# Mutating a minibinder against a bacterial HAD family hydrolase

The target is a bacterial HAD family hydrolase.

Target sequence: MSKYKCIIFDCDGVLVDSEPISIQILVDMANGYGANIDLAYGMKHFKGSFFDACKNKIAQLTNRPIPDSFQEDYRKQSFEAFKKNMQPVKGVKNVLTNLNLPFCVASSGPEDKIRLNLGLAGLLPYFENKIFSCYTINKWKPDPAVFLWAAETMGFKPNECLVIEDSLSGVRAANAGGFDVFGFTAHDYNDELKNEATKTFDSMDGLLEMIYVSSYT

Starting binder sequence: MAFTDAELRRLDELFWRGEETGEGQDELKALFRKLRESGVELPEDPTYYERQDAVFEELDRREEER

Predicted starting complex, target first:
Amino acid sequence: MSKYKCIIFDCDGVLVDSEPISIQILVDMANGYGANIDLAYGMKHFKGSFFDACKNKIAQLTNRPIPDSFQEDYRKQSFEAFKKNMQPVKGVKNVLTNLNLPFCVASSGPEDKIRLNLGLAGLLPYFENKIFSCYTINKWKPDPAVFLWAAETMGFKPNECLVIEDSLSGVRAANAGGFDVFGFTAHDYNDELKNEATKTFDSMDGLLEMIYVSSYT
Amino acid sequence: MAFTDAELRRLDELFWRGEETGEGQDELKALFRKLRESGVELPEDPTYYERQDAVFEELDRREEER
């Protein structure tokens, strides 16, 4: 029997693979100004950074001033690219299909964005009435409130729940709420999660076994 | 009172930066209320996409006026 009775998934980077799409837009825009970079460079150097830091890095890579409209253009292009190209995280649909525990999603994003992105990724049916947005309670990660609210609503105590996260702020929110948290590291190029998460994993293919195994030590 | 270019730039900045952190959400809500009161069609408690559409439409409108 699993130690856990309920699984609380983060959305972006855990369920929906949104960052490669948005970073590809940054890469394409940077290359339009004379940079010569690819998605791998963008994922390594732009993921998790403030937009201003990304803009400054692009300015360093190019021989041209970055226009004042760059941020607006990026947001417009990213929104359209999400609608066209959104994918579930590799292997996560198999996890959700074969998970024999109650589960939900808890995200920093607004509920209508969470619903849209889950729908685009083909995952929305798994989460009807199980969506917990920081916008609903006006509390954001690393505050634990969204995870505490999700656990209570699902009918479980924090120590009965497992959080699945890919961000340092989310791992910290889980820890602050008394949750175990598994850190998904497939895109953790800076090794931020391993010292704070309960466990880490880099592929969804092994997650069910980790959840159901009670103890090996 | 008119909603200034400076206020629109501040609203745009906060809308993006604060999405995952909640930083500036009280100021952001006040700026959207002022935008609505200036005559932009927007519900009293707009959803995220209603907010995004209002920002994009107003940015586009002011660009066309230049």

All structures and binding effects here are computed rather than measured, and may be mistaken.

## The interface around target K113 and nearby binder positions

Step 1 combines the binder mutations E19Y and Y48K, and the variant shows far poorer predicted binding than the starting design. In helix 1, binder E19 forms a salt bridge with target K113 and backbone hydrogen bonds to target Y135 and W140. In helix 3, binder Y48 rests against target P110 and K113. The variant has no reliable pose, so the two effects cannot be separated. The starting sequence remains the working design.

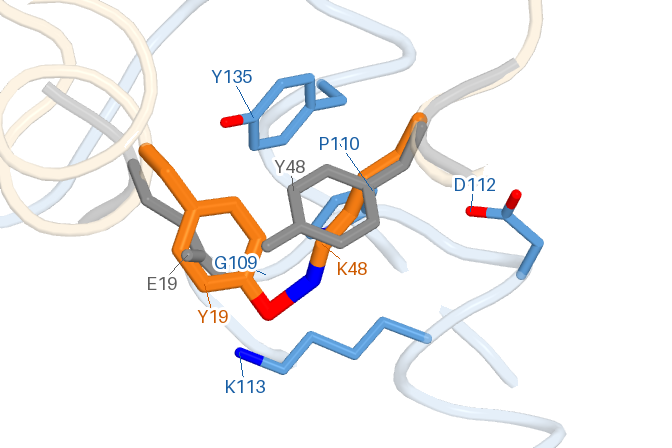
E19Y and Y48K are overlaid on the earlier pose near target P110, K113 and Y135, with old side chains gray, new ones orange and target residues blue. Throughout, dashed lines are the polar contacts of just the one model drawn; some don't hold up in repeat predictions, and the text doesn't count them.

Step 2 pairs T21F with Y49K, and the prediction is a large setback. Binder T21 only grazes target W140, whereas binder Y49 lies against target F79, D112, K113 and L116. A lysine there might be repelled by target K113, but the added bulk at position 21 could also explain the uncertain placement. Neither mutation is kept.

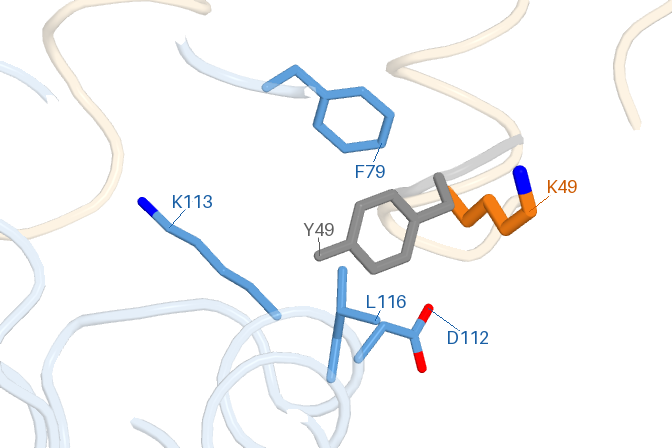
Y49K is shown with target F79, D112, K113 and L116.

In step 3, the R17Q variant is predicted to bind about as well as the working design. Binder R17, in helix 1, has no steady target contact. The glutamine just reaches target D52, and binder W16 gains contact with target Q71. The charge at position 17 seems dispensable, but removing it brings no clear gain, so R17 stays.

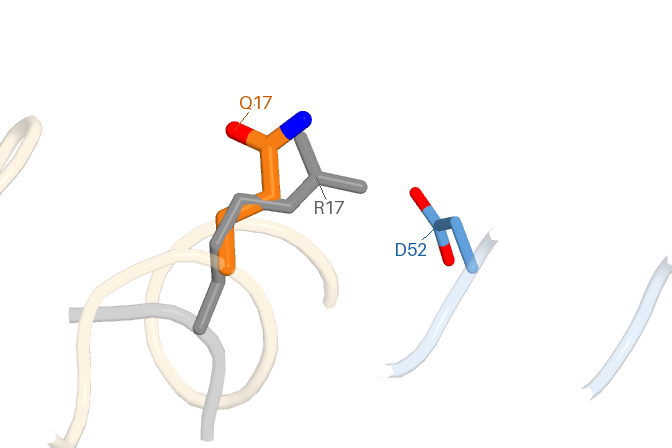
R17Q is shown with target D52.

Taken together, G22Y and Y48E in step 4 appear to disfavor predicted binding strongly. Binder G22 is a loop residue at the edge of target W140, and tyrosine may restrict its backbone. Glutamate at binder position 48 removes the ring that covers target P110 and K113. No dependable pose emerges to distinguish these explanations, and the pair is dropped.

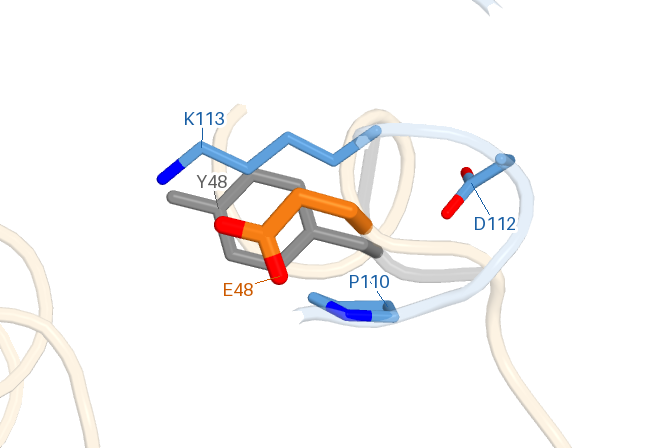
Y48E is shown with target P110, D112 and K113.

Step 5 tests Y48K alone, and the variant shows far poorer predicted binding. This mutation is enough to leave the binder without a well-defined pose, and it is discarded. Aromatic rings stack well against proline, and a flexible, positive lysine is probably a poor substitute beside target P110 and K113. Y48K could therefore account for step 1, leaving the effect of E19Y open.

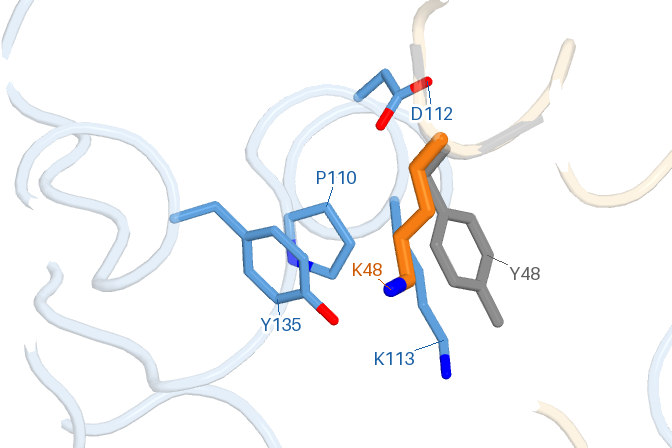
Y48K is overlaid on the earlier pose near target P110, D112, K113 and Y135.

## Binder helices 1 and 3 across the target surface

For R17Q with F56L, step 6 predicts a setback. Binder F56, in helix 3, lies along target R75 and K76, whose long side chains offer nonpolar surface beneath their charged tips. Since R17Q alone is neutral, suspicion falls on the smaller leucine, which may cover that surface less well. The variant's placement is uncertain, and it is set aside.

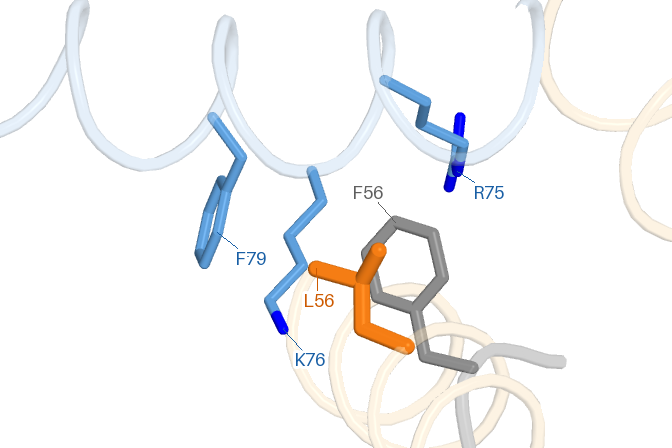
F56L is shown with target R75, K76 and F79.

In step 7, the variant with E13F and E19R is expected to bind worse than the working design. Binder E13 has no lasting target contact, while E19R replaces the salt-bridge partner of target K113 with another positive charge. Repulsion is plausible, although there is no trustworthy pose to support it. Both glutamates stay.

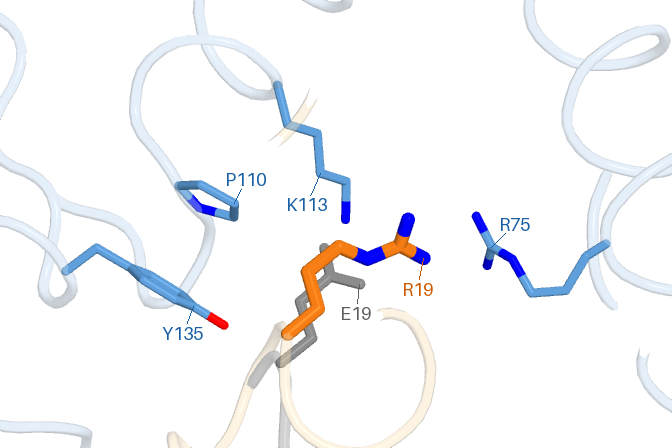
E19R is shown with target R75, P110, K113 and Y135.

As a pair, Y49M and Q52R in step 8 appear neutral for predicted binding. Binder M49 keeps the backbone hydrogen bond to target D112 but loses target F79 and L116. Binder R52, in helix 3, gives up the glutamine's contact with target F79 and sits near the like charge of target K113. New packing between binder Y48 and target Y135 may compensate, although that ring leaves target K113. The working design is unchanged.

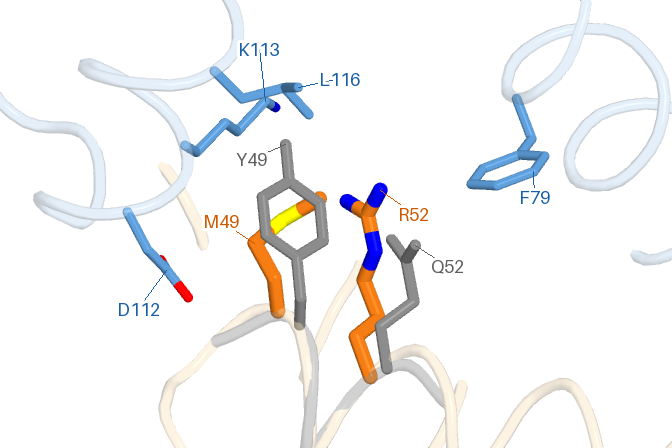
Y49M and Q52R are shown with target F79, D112, K113 and L116.

Step 9 introduces W16E and Q52I, and the variant shows poorer predicted binding. Binder W16, in helix 1, presses against target Y74 and R75, and binder Q52 against target F79. Glutamate cannot supply tryptophan's broad flat surface, which may explain the loss, but the pose is unresolved and isoleucine could contribute. Neither is retained.

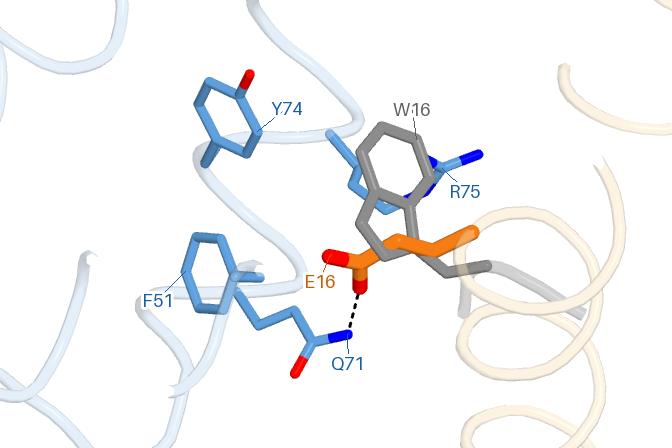
W16E is shown with target F51, Q71, Y74 and R75.

Step 10, R17H with E20K, amounts to a predicted setback. Binder R17 has no stable partner, while binder E20 in helix 1 touches target S108 and makes a backbone hydrogen bond to it. E20 also lies near the target's negative D12, so lysine might look attractive. Yet the variant finds no convincing pose and is dropped, suggesting that one neighboring charge is an incomplete guide.

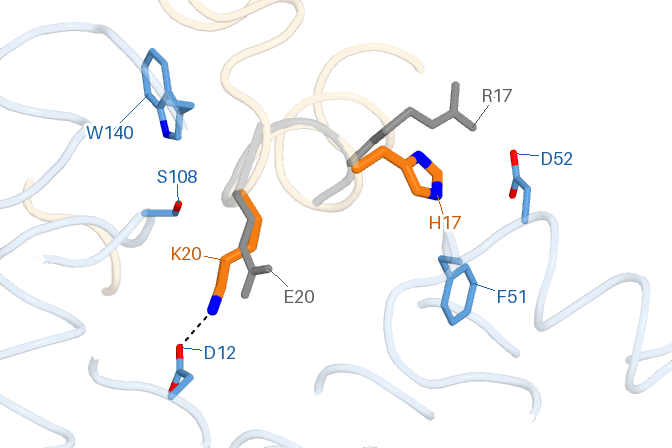
E20K and R17H are shown with target D12, F51, D52, S108 and W140.

In step 11, the L59D variant is predicted to bind far worse than the working design. Binder L59, in helix 3, leans on target E72. Aspartate removes nonpolar surface and would put a negative charge beside that glutamate, a likely reason why the binder can no longer be placed reliably. L59 stays.

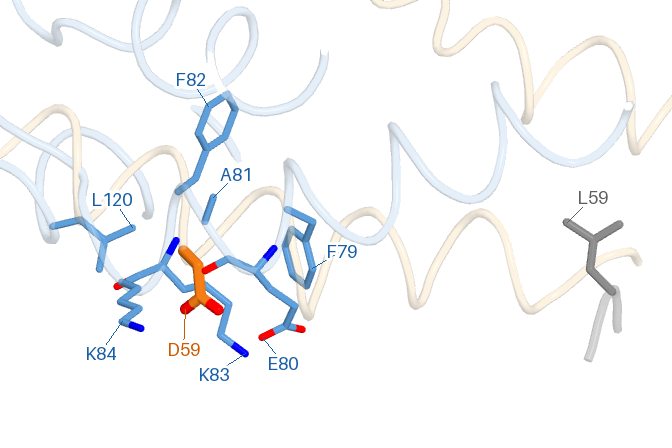
L59D is overlaid on the earlier pose, with target F79 through K84 and L120 drawn.

Taken together, Y49Q and L59I in step 12 appear to leave predicted binding about unchanged. Binder Q49 keeps the backbone hydrogen bond to target D112 and hydrogen bonds to target K113, while binder I59 preserves the contact with target E72. Elsewhere, target Y135 gains contacts and target W140 loses binder Q25. Position 49 apparently needs no ring, and position 59 tolerates a similar hydrophobic residue. The pair is not adopted.

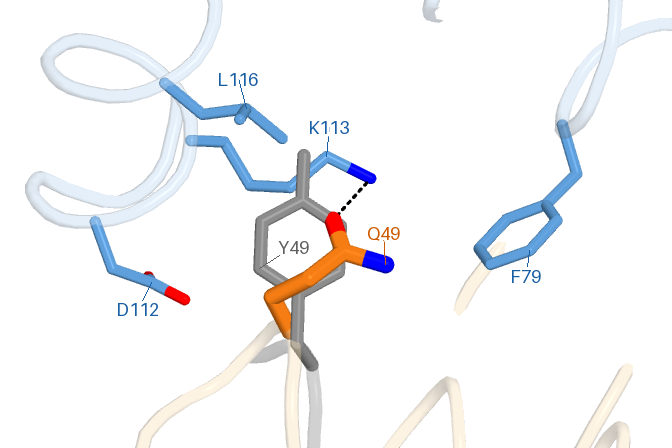
Y49Q is shown with target F79, D112, K113 and L116.

## The target patch from P110 to L116 and its surroundings

Step 13 makes Y49L alone, and the variant shows better predicted binding. Leucine keeps the backbone hydrogen bond to target D112 and nestles against target D112 and L116, without the tyrosine's contacts to target F79 and K113. Binder D12 also gains a hydrogen bond to target Q71. A compact nonpolar side chain may simply fit here more comfortably. Y49L enters the working design.

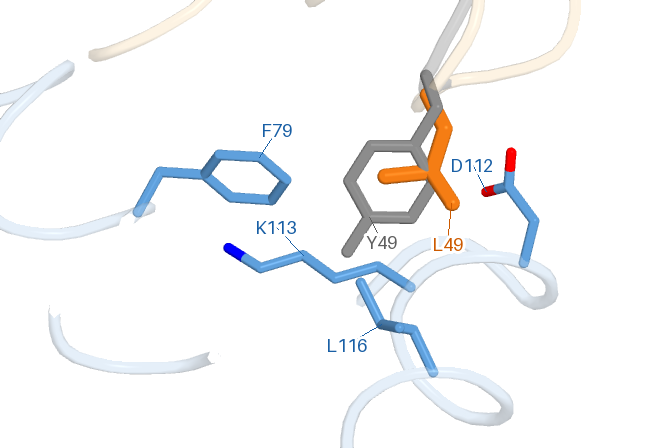
Y49L is shown with target F79, D112, K113 and L116.

For D12T with E19Y, step 14 predicts a large improvement. In helix 1, binder position 12 gives up a salt bridge to target R75 and the hydrogen bond to target Q71, and the threonine only brushes target E72. Binder position 19 trades its salt bridge for ring packing against target G109, P110 and K113. Binder W16 shifts from target F51 and Y74 to E72, and binder Y48 gains target Y135.

Aromatic coverage may be worth more here than exposed salt bridges, although neither mutation is isolated. Both are carried forward. E19Y is also part of step 1, which shows why a mutation should not be dismissed on the result of one pairing.

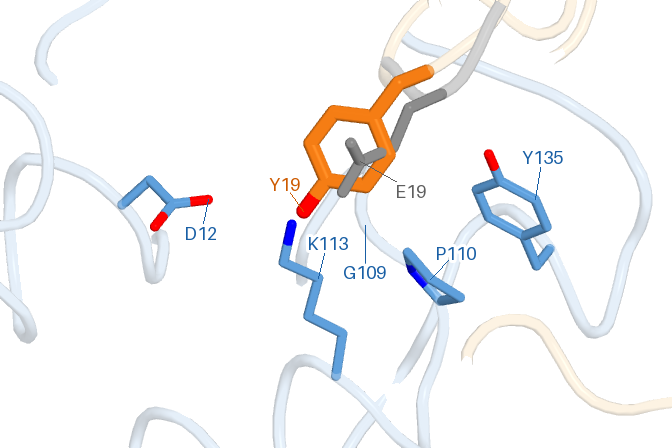
E19Y is shown with target D12, G109, P110, K113 and Y135.

In step 15, the variant with G22M and Q52M is expected to bind far worse than the working design. The mutations alter the binder loop beside target W140 and the helix 3 contact with target F79, leaving no credible pose. As in step 4, the loop may need glycine's flexibility or small size, but a second mutation clouds both results. The pair is rejected.

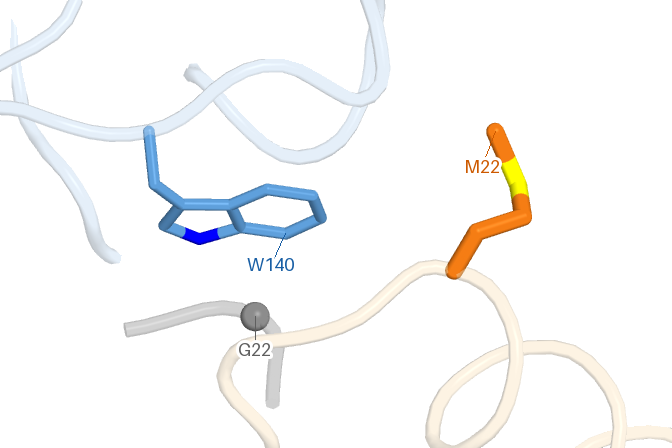
G22M is overlaid on the earlier pose near target W140.

Together, Y48W and E50A in step 16 appear to favor predicted binding. Binder W48 keeps the tyrosine's contacts with target P110, K113 and Y135 and its backbone hydrogen bond to target D112. Binder position 50, also in helix 3, has no steady target contact before or after. The contacts do not explain the gain, though a larger ring may cover the patch better and alanine may stabilize the helix. Both join the working design.

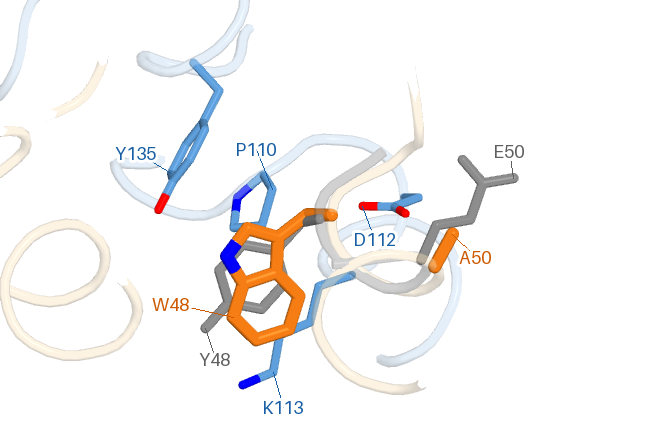
Y48W and E50A are shown with target P110, D112, K113 and Y135.

Step 17 combines E20D and W48V, and the variant shows far poorer predicted binding. In the current working design, binder E20 lies against target F50 and F51, hydrogen bonds to the backbone of F51 and forms a salt bridge with target R75. The shorter aspartate loses these contacts and only skims target S108, G109 and W140. Binder V48 still meets target P110 and Y135 but no longer K113. Lost reach at either position could be responsible, and neither mutation is kept.

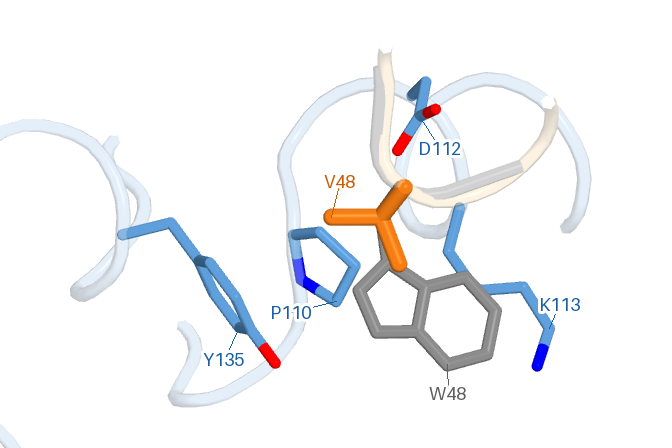
W48V is shown with target P110, D112, K113 and Y135.

Step 18, Y19D with F56Y, is a predicted setback. Binder D19 forms salt bridges with target R75 and K113 but loses the ring's contact with target P110. Binder Y56 hydrogen bonds to the backbone of target K76 but leaves target R75, and binder D60 loses its salt bridge to target K76. The new polar contacts apparently fail to repay these losses, so the working design stands.

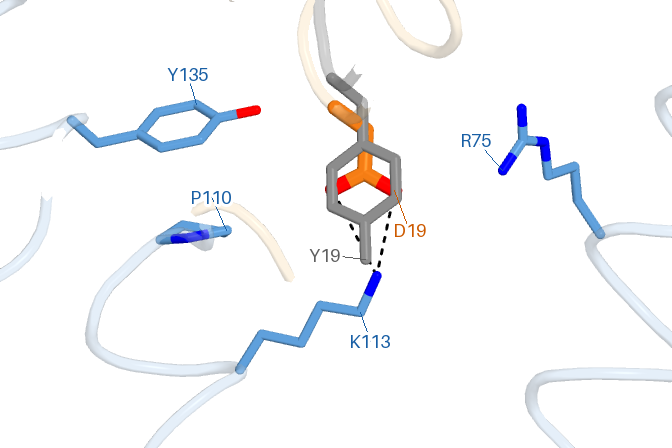
Y19D is shown with target R75, P110, K113 and Y135.

## The whole interface

The best design carries D12T, E19Y, Y48W, Y49L and E50A. It has a confidently modelled interface and is predicted to bind far better than the start.

Final binder sequence: MAFTDAELRRLTELFWRGYETGEGQDELKALFRKLRESGVELPEDPTWLARQDAVFEELDRREEER

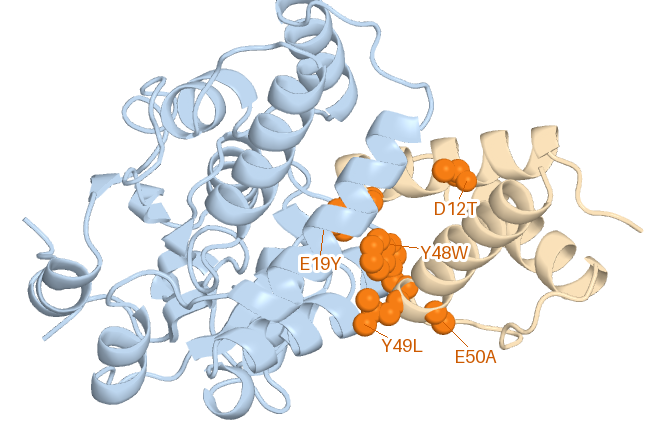
The final complex is shown with the target pale blue, the binder pale orange and the side chains that differ from the start as orange spheres.

For this target, the predictions favor aromatic rings over target P110 and K113, supplied by tyrosine at binder position 19 and tryptophan or tyrosine at 48. Beside them, binder position 49 does best with leucine against target F79, D112 and L116, while positions 48 and 49 make backbone hydrogen bonds to target D112.

Along the target helix from Q71 to K76, the favored design keeps the rings of binder W16 and F56, a nonpolar side chain at 59, a small threonine at 12 and the salt bridge from binder D60. It also keeps binder E20, long enough to reach target F51 and R75, and G22 in the binder loop.

The predictions argue most directly against lysine at binder position 48 and aspartate at 59. Paired mutations suggest, less firmly, avoiding positive charge at binder positions 19, 20 and 49, smaller side chains at 16, 19, 20, 48 and 56, and bulky replacements for G22.